# Fitting an antibody Fv to a HypC-family chaperone

This site asked a binder to cover hydrophobic side chains while also satisfying closely spaced acids, bases and backbone groups. It belonged to a HypC/HybG/HupF family hydrogenase formation chaperone from an Armatimonadota bacterium.

Target: MCLAVPMRVVKIEGVEAEVEQSGTKLRARIDLIDDVHEGDYVLVHAGFVIQKVDQREAVETLQLLEALGLEPTDLIPSVTNPSTTAHQFNGSRDADAMDN

Starting Fv: VH: DVQLQESGPSLVKPSQTLSLTCSVTGDSISSGLWSWIRKFPGNRLEYMGYVNLFDKTYYNPSLKSRISITRDTSKNQYYLDLNSVTTEDTATYYCANNFLDYWGQGTLVTVSA VL: DIVLTQSPATLSVTPGNSVSLSCRASQSVGSNLHWYQQKSHESPRLLIKYASELESGIPSRFRGRGRGTRFRLSINSVETEDFGMYFCQQSYTKLPTFGGGTKLEIK

The predicted pose of the binder on its target:
């Protein structure tokens, strides 16, 4: 099923953004469209942010998925092809102190 | 398993065009971003450019007048053309995926008279 | 362009000892800095992505830390298979750039 699930921009670093929905995090390029900011809702395709989505519309879409019994995480594009798509996070790690 | 493999001539004469092919197996190049990188003698790495899923390209400004990257999704291949080469273009050439986590084995291209 | 400066250029170590390699960026790259190993006659192998995330299949003796302009790669208890070149790479700008490398060699 090819539903577009809105994802929230959590962090922007240079030409990449971290986007999230329902605990699933992806990295995507943001240089195809203008004015992507933290807090925006976006659609991601093939490792790129392709569209911004109005927050109200994003919430309505997520509520519709819930009402239909669909889990957003099952519909989010994932890195099933590691050579072409947005990286899914394997988990957050902080830098540890290391002696030299 | 996703694999990338470079092919093309190992010797090119100055002023000619260096042409390389990257063949991708185990995945489709119809989406994502596909890169060329080279390593000079002395271990300096240089990112050369990419072609993406929309056939849009980006080239290192140092190469912009000489470089062309194209793809053929029906063959699952993408290509590097580097025009007007000199001996300073002698390097090992690599193809790689979007996040540079999969690389080809590399091919040494020597530019010599 | 963002210049990445790696130090030292060469690091000699006896297997079993620990080492730390440095990468400095000419401007902030956030956490968009990655580490690669390259052995003779091989292609680069990704070790650490996004400053501190260990790539799948990489031994846990490798650790990355840092943010902004200063980054370190640590190797706890160096093994003989670890000798080779190490490069940092930033993906913060549209043009990725690489550091000049650190050669890790047997003492």
């Amino acid at each position: 099923m090819c539903l577009a699930v809105p994802m929230r921009v959590v962090k922007i670093e240079g030409v990449e953004a971290e986007v999230e929905q329902s605990g699933t995090k992806l990295r995507a390029r943001i240089d195809l469209i203008d004015d992507v900011h933290e807090g925006d809702y976006v659609l991601v395709h093939a490792g790129f942010v392709i569209q911004k989505v109005d927050q109200r519309e994003a919430v309505e879409t997520l509520q519709l998925l819930e009402a239909l019994g669909l889990e957003p995480t099952d519909l989010i594009p994932s890195v099933t092809n590691p050579s072409t798509t947005a990286h899914q996070f394997n988990g957050s790690r902080d830098a540890d102190a290391m002696d030299n | 398993d996703v694999q990338l493999q470079e092919s093309g001539p190992s010797l090119v004469k100055p002023s000619q065009t260096l042409s390389l092919t990257c063949s991708v197996t185990g995945d489709s190049i119809s989406s994502g971003l596909w890169s060329w990188i080279r390593k000079f003698p002395g271990n300096r790495l240089e990112y050369m450019g990419y072609v993406n899923l929309f056939d849009k390209t980006y080239y290192n400004p140092s190469l912009k007048s000489r470089i062309s990257i194209t793809r053929d999704t029906s063959k699952n291949q993408y290509y590097l053309d580097l025009n007007s080469v000199t001996t300073e273009d002698t390097a090992t050439y690599y193809c790689a995926n979007n996040f540079l986590d999969y690389w080809g084995q590399g091919t040494l291209v020597t530019v010599s008279a | 362009d963002i210049v990445l400066t790696q130090s030292p250029a060469t690091l000699s170590v006896t297997p079993g000892n620990s080492v730390s390699l440095s990468c400095r960026a000419s401007q902030s790259v956030g956490s968009n800095l990655h580490w690669y190993q390259q052995k003779s006659h091989e292609s680069p192998r990704l070790l650490i992505k996004y400053a501190s995330e260990l790539e799948s299949g990489i031994p846990s003796r490798f650790r990355g830390r840092g943010r902004g302009t200063r980054f370190r790669l640590s190797i706890n208890s160096v093994e003989t298979e670890d000798f080779g070149m190490y490069f940092c790479q930033q993906s913060y700008t549209k043009l990725p750039t690489f550091g000049g490398g650190t050669k890790l060699e047997i003492k």

All structures and outcomes here were computed, not measured. Numbering is sequential along each chain. Binder residues carry a VH or VL label, and unlabelled residues belong to the target.

Initially, VH covered the hydrophobic L32 and F48 and met the loop from S83 to H87, while VL faced the charged E13, E16, R27 and D31. Each candidate was made from, and compared with, the best design so far, called the baseline.

## CDR-H3 and the VL loops

VH N98Q+F99H yielded a tighter predicted binder and became the baseline. VH H99 kept the phenylalanine's packing against H87, gave up A86 and hydrogen-bonded to the T85 backbone, although VH D101 lost its bond to H87. VH Q98 brushed the surface around F48 and T84, where the asparagine had grazed T85. The backbone bond may have helped, but neither mutation was tested alone.

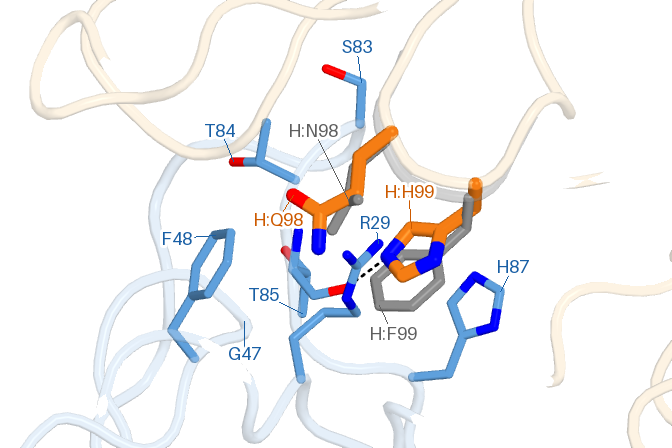
VH N98Q+F99H, with old side chains gray and new ones orange, near target F48, T84, T85 and H87 in blue. Throughout, dashed lines are the polar contacts of just the one model drawn; a bond that most other predictions lack is treated as absent in the text.

Predicted binding after VH Q98T + VL Y92S was far worse than the baseline's. VL Y92 had rested against E13 and G14, its backbone bonded to that of V15. The candidate could not be placed reliably, so its contacts offered no explanation.

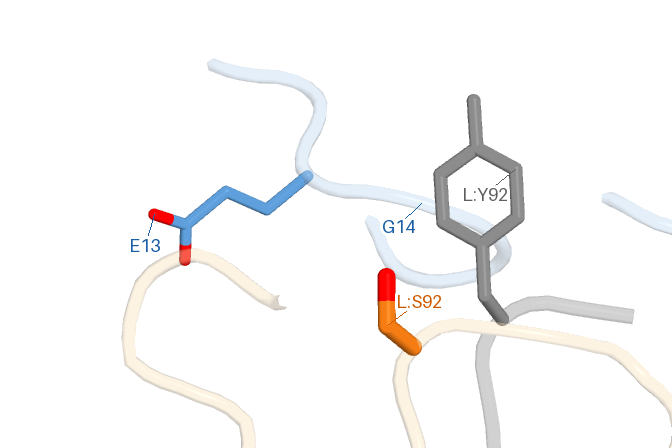
VL Y92S beside target E13 and G14.

VH L33Q + VL N32Y produced looser predicted binding. VH Q33 still lay against F48, while VL Y32 replaced a bond to the E13 backbone with packing on E13 and E16. Neighbouring VL S31 lost its hydrogen bonds to E13. The bulky ring may have disturbed that network, or the polar glutamine may have suited F48 poorly.

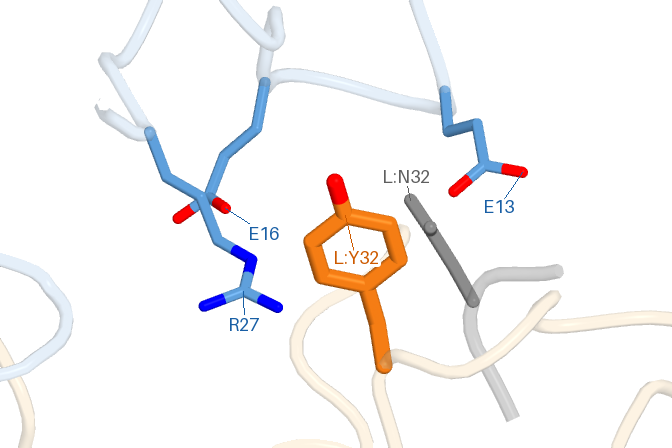
VL N32Y among target E13, E16 and R27.

Modelled binding under VL G30L+T93D was impaired. VL L30 pressed against E13, which the glycine had only grazed, and VL S31 lost its backbone bond there. VL D93 remained marginal to V15. Crowding or added negative charge near an acidic surface could have been responsible.

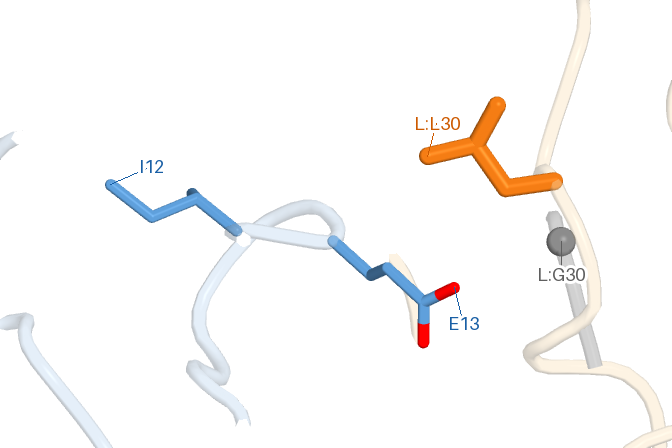
VL G30L beside target I12 and E13.

VL K49H+Y92S reduced predicted binding. VL S92 kept the backbone bond to V15 but lacked the ring's packing on E13 and G14, and VL H49 lost the lysine's faint contact with H87. This suggested that the tyrosine supplied something the backbone could not.

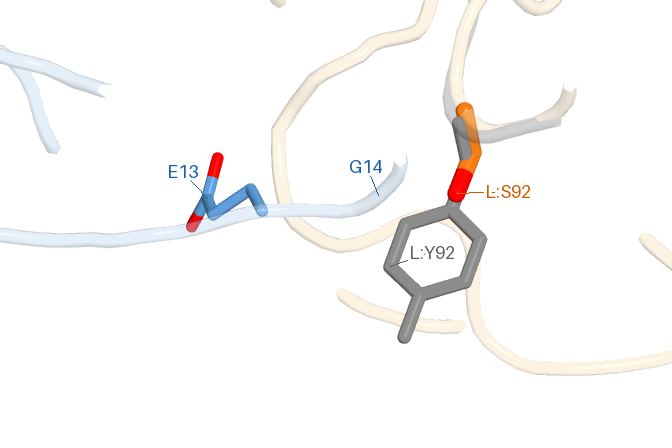
VL Y92S near target E13 and G14.

VH H99Y + VL Y50R yielded a looser predicted binder, in a shifted pose. VH Y99 still met H87 but lacked the bond to T85. VL R50 lost the tyrosine's bond to E16 and set a positive charge against R27. Either the missing bonds or repulsion could explain the decline.

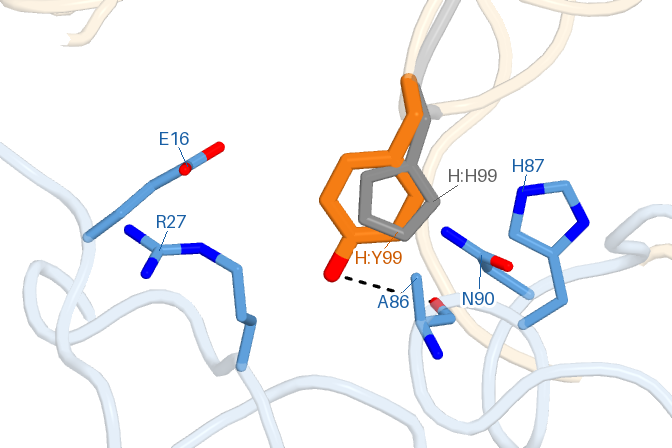
VH H99Y near target A86 and H87, with the old binder laid onto the new pose.

## CDR-H1, CDR-H2 and the VL contacts around E13

Predicted binding after VH S31D + VL N32L was better, and both mutations entered the baseline. VH D31 settled against A46, which the serine had scarcely reached. VL L32 exchanged the asparagine's bond to the E13 backbone for packing on E13 and E16. Tyrosine had done likewise, but this time VL S31 kept its bonds. The smaller leucine perhaps fitted more easily, though its contribution was not isolated.

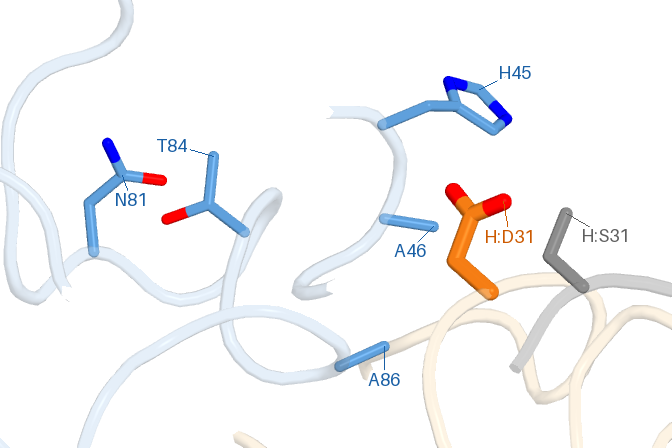
VH S31D near target H45, A46, N81 and T84.

VH N52I+Y58F produced essentially equivalent predicted binding and was not retained. VH I52 turned a glancing contact with F48 into packing, and VH K56 reached L32 as the pose moved. Neither aromatic residue at VH 58 engaged the target steadily. The extra packing brought no evident net gain.

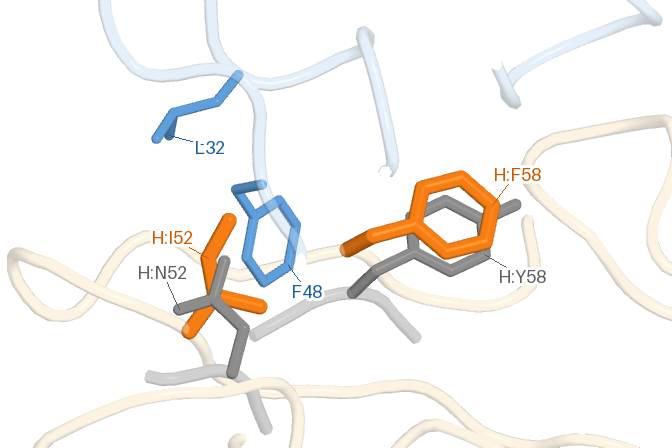
VH N52I+Y58F with target L32 and F48.

Computed binding under VL L54Y+Y92K was impaired. VL Y54 made a new contact with R93, and VL R63 gained a salt bridge to D96. However, VL K92 kept only the backbone bond to V15, and VL L32 came away from E16. The lost packing apparently outweighed the gains.

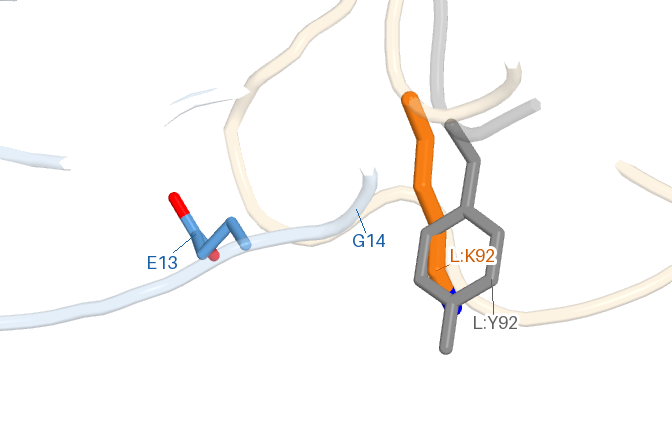
VL Y92K beside target E13 and G14.

VH G32Y + VL S91R did essentially nothing to predicted binding, and the baseline stood. Where glycine had skimmed A46 and F48, VH Y32 lay against A46 and T84 and hydrogen-bonded to the latter. VL R91 lost the serine's bond to E16 and formed no salt bridge in its place. Gain and loss may have cancelled in the altered pose.

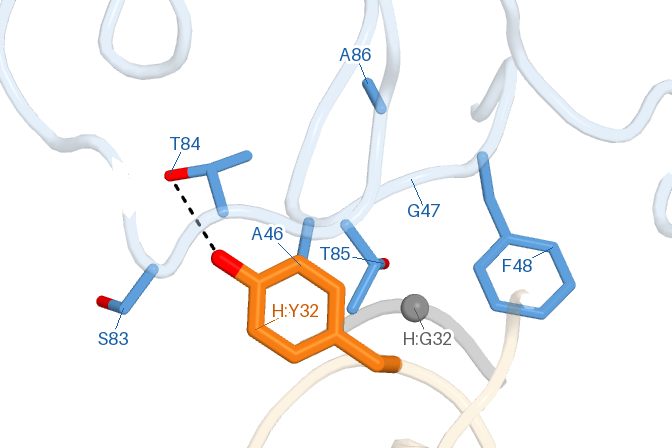
VH G32Y near target A46, F48 and T84.

VH F54I + VL S31F yielded a looser binder in the prediction. VH I54 covered L32 but, unlike the phenylalanine, missed I50. VL F31 kept its backbone bond to E13 and leaned on E13 and R93, yet lost the side-chain bond. A hydroxyl can donate a hydrogen bond to a carboxylate, so a phenyl ring was plausibly a poor substitute.

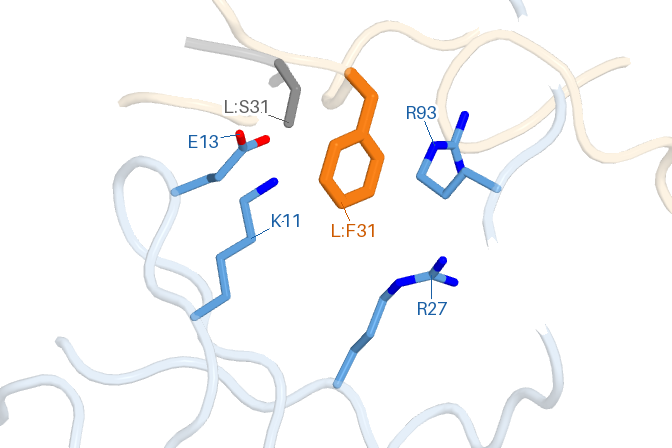
VL S31F among target K11, E13, R27 and R93.

Predicted binding after VH I29V+N52I was better, making this the baseline. VH I52 again packed against F48, and VH K56 against L32. VH Y50 also gained a bond to R29, and VL K94 packing on D31. Neither residue at VH 29 held a target contact. Because VH N52I had been neutral alongside VH Y58F, the partner mutation seemed to matter, perhaps through loop shape.

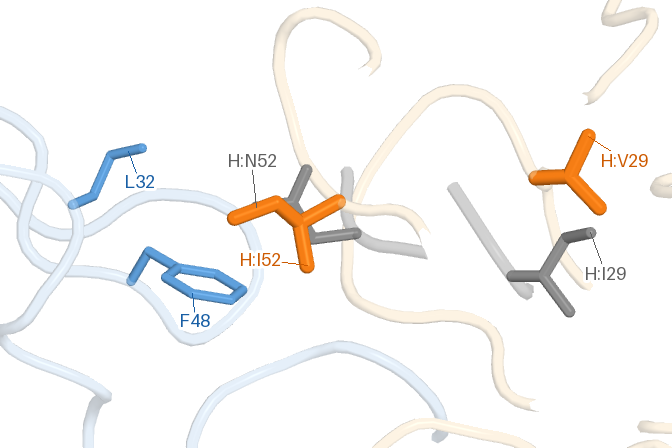
VH I29V+N52I with target L32 and F48.

## The charged face from E13 to D31

VL S52E+Y92G produced looser predicted binding. VL G92 preserved the V15 backbone bond but left E13 and G14 uncovered, and VL S91 lost its bond to E16. VL E52 gave up the serine's faint contacts with R93, D94 and A95. Removing the tyrosine had again accompanied a decline.

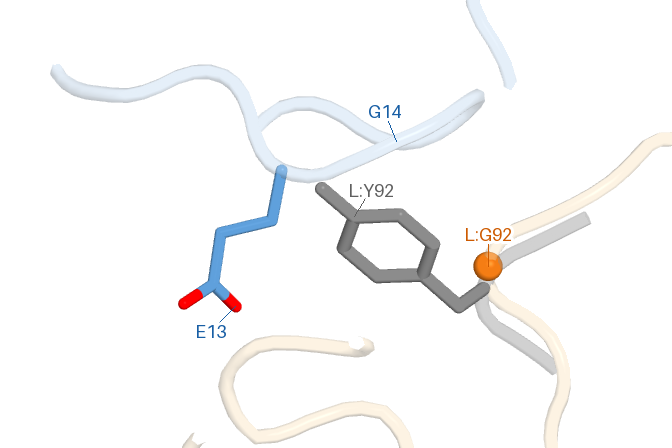
VL Y92G beside target E13 and G14.

Modelled binding under VH L33A + VL Y50Q was severely impaired. The short VH A33 hardly reached F48, which leucine had covered, while VL Q50 stayed against R27 without the tyrosine's bond to E16. The pose moved, and although VH G32 gained a backbone bond to A46, bonds from VH D27 to S83 and VH D31 to H45 disappeared. Weakening both chains' footholds together may explain the large drop.

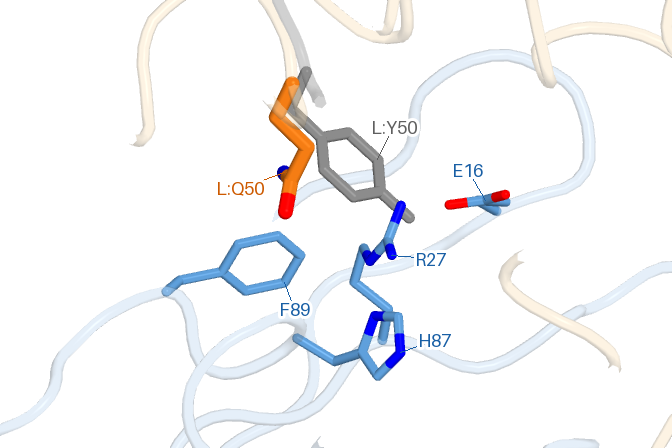
VL Y50Q near target E16, R27, H87 and F89.

VL T93Y+K94Y reduced predicted binding. VL Y93, like the threonine, only grazed V15, and VL Y94 failed to reproduce the lysine's packing on D31. Across the interface, VH L33 moved from F48 to R29 and VH K56 left L32. A flexible, positive side chain probably suited the acidic D31 better than a ring did.

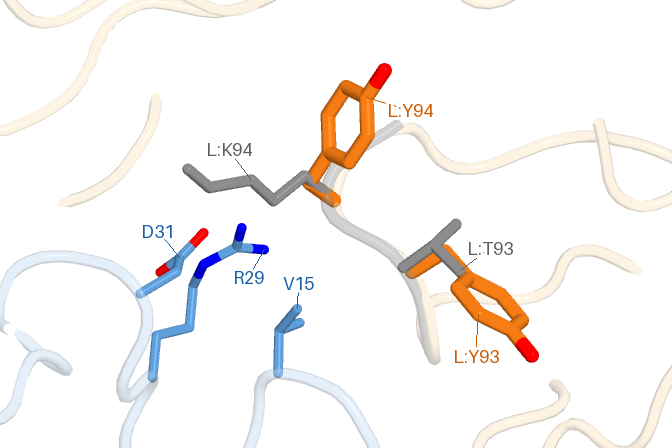
VL T93Y+K94Y near target V15, R29 and D31.

VH Y50G+N97S yielded a binder predicted to match the baseline, and was not kept. VH G50 lost the bond to R29, VH S97 the bond to the S83 backbone, and VL S91 the bond to E16. Possibly in compensation, VH D27 bonded to the S83 backbone, VH L53 met A46 and VH F54 reached I50.

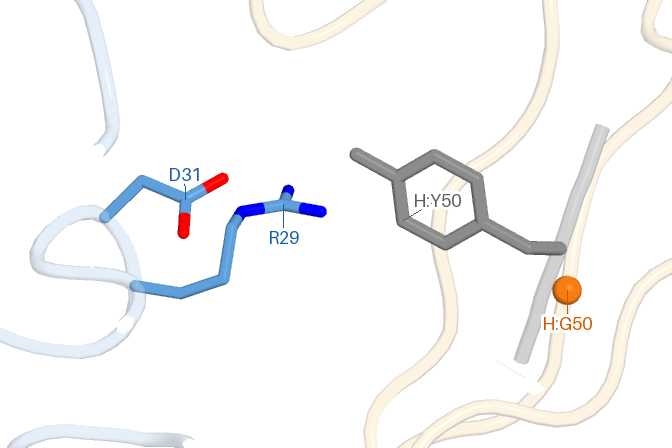
VH Y50G beside target R29 and D31.

## The whole interface

The best design carried VH I29V+S31D+N52I+N98Q+F99H and VL N32L. It was predicted to bind far better than the starting Fv, with moderate confidence in the modelled interface.

Final Fv: VH: DVQLQESGPSLVKPSQTLSLTCSVTGDSVSDGLWSWIRKFPGNRLEYMGYVILFDKTYYNPSLKSRISITRDTSKNQYYLDLNSVTTEDTATYYCANQHLDYWGQGTLVTVSA VL: DIVLTQSPATLSVTPGNSVSLSCRASQSVGSLLHWYQQKSHESPRLLIKYASELESGIPSRFRGRGRGTRFRLSINSVETEDFGMYFCQQSYTKLPTFGGGTKLEIK

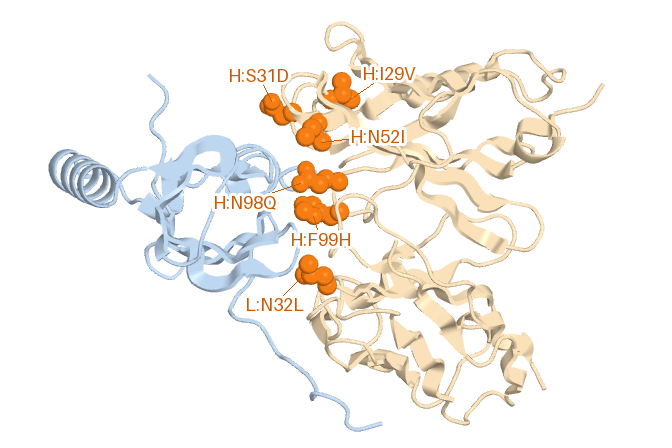
The final complex, with the target pale blue, the binder pale orange and the mutated side chains as orange spheres.

Because mutations came in pairs, preferences at single positions remained inferences. On VH, the predictions favored hydrophobic cover for F48 and L32, supplied by VH L33, VH I52, VH L53 and VH F54. Around that patch they favored polar partners: VH D27 for S83, VH D31 for H45, and VH H99, introduced with VH Q98, for the T85 backbone.

On VL, they favored hydroxyl donors for the glutamates, with VL S31 at E13 and VL Y50 at E16. Alongside these came the ring of VL Y92 over E13 and G14, a medium-sized aliphatic residue at VL 32, and a lysine at VL 94 facing D31.

The predictions disfavored replacing VL Y92 with small or flexible residues, adding bulk at VL 30 or VL 31, placing positive charge against R27, and thinning the cover over F48. New packing was generally favored only when the hydrogen bonds around it largely survived.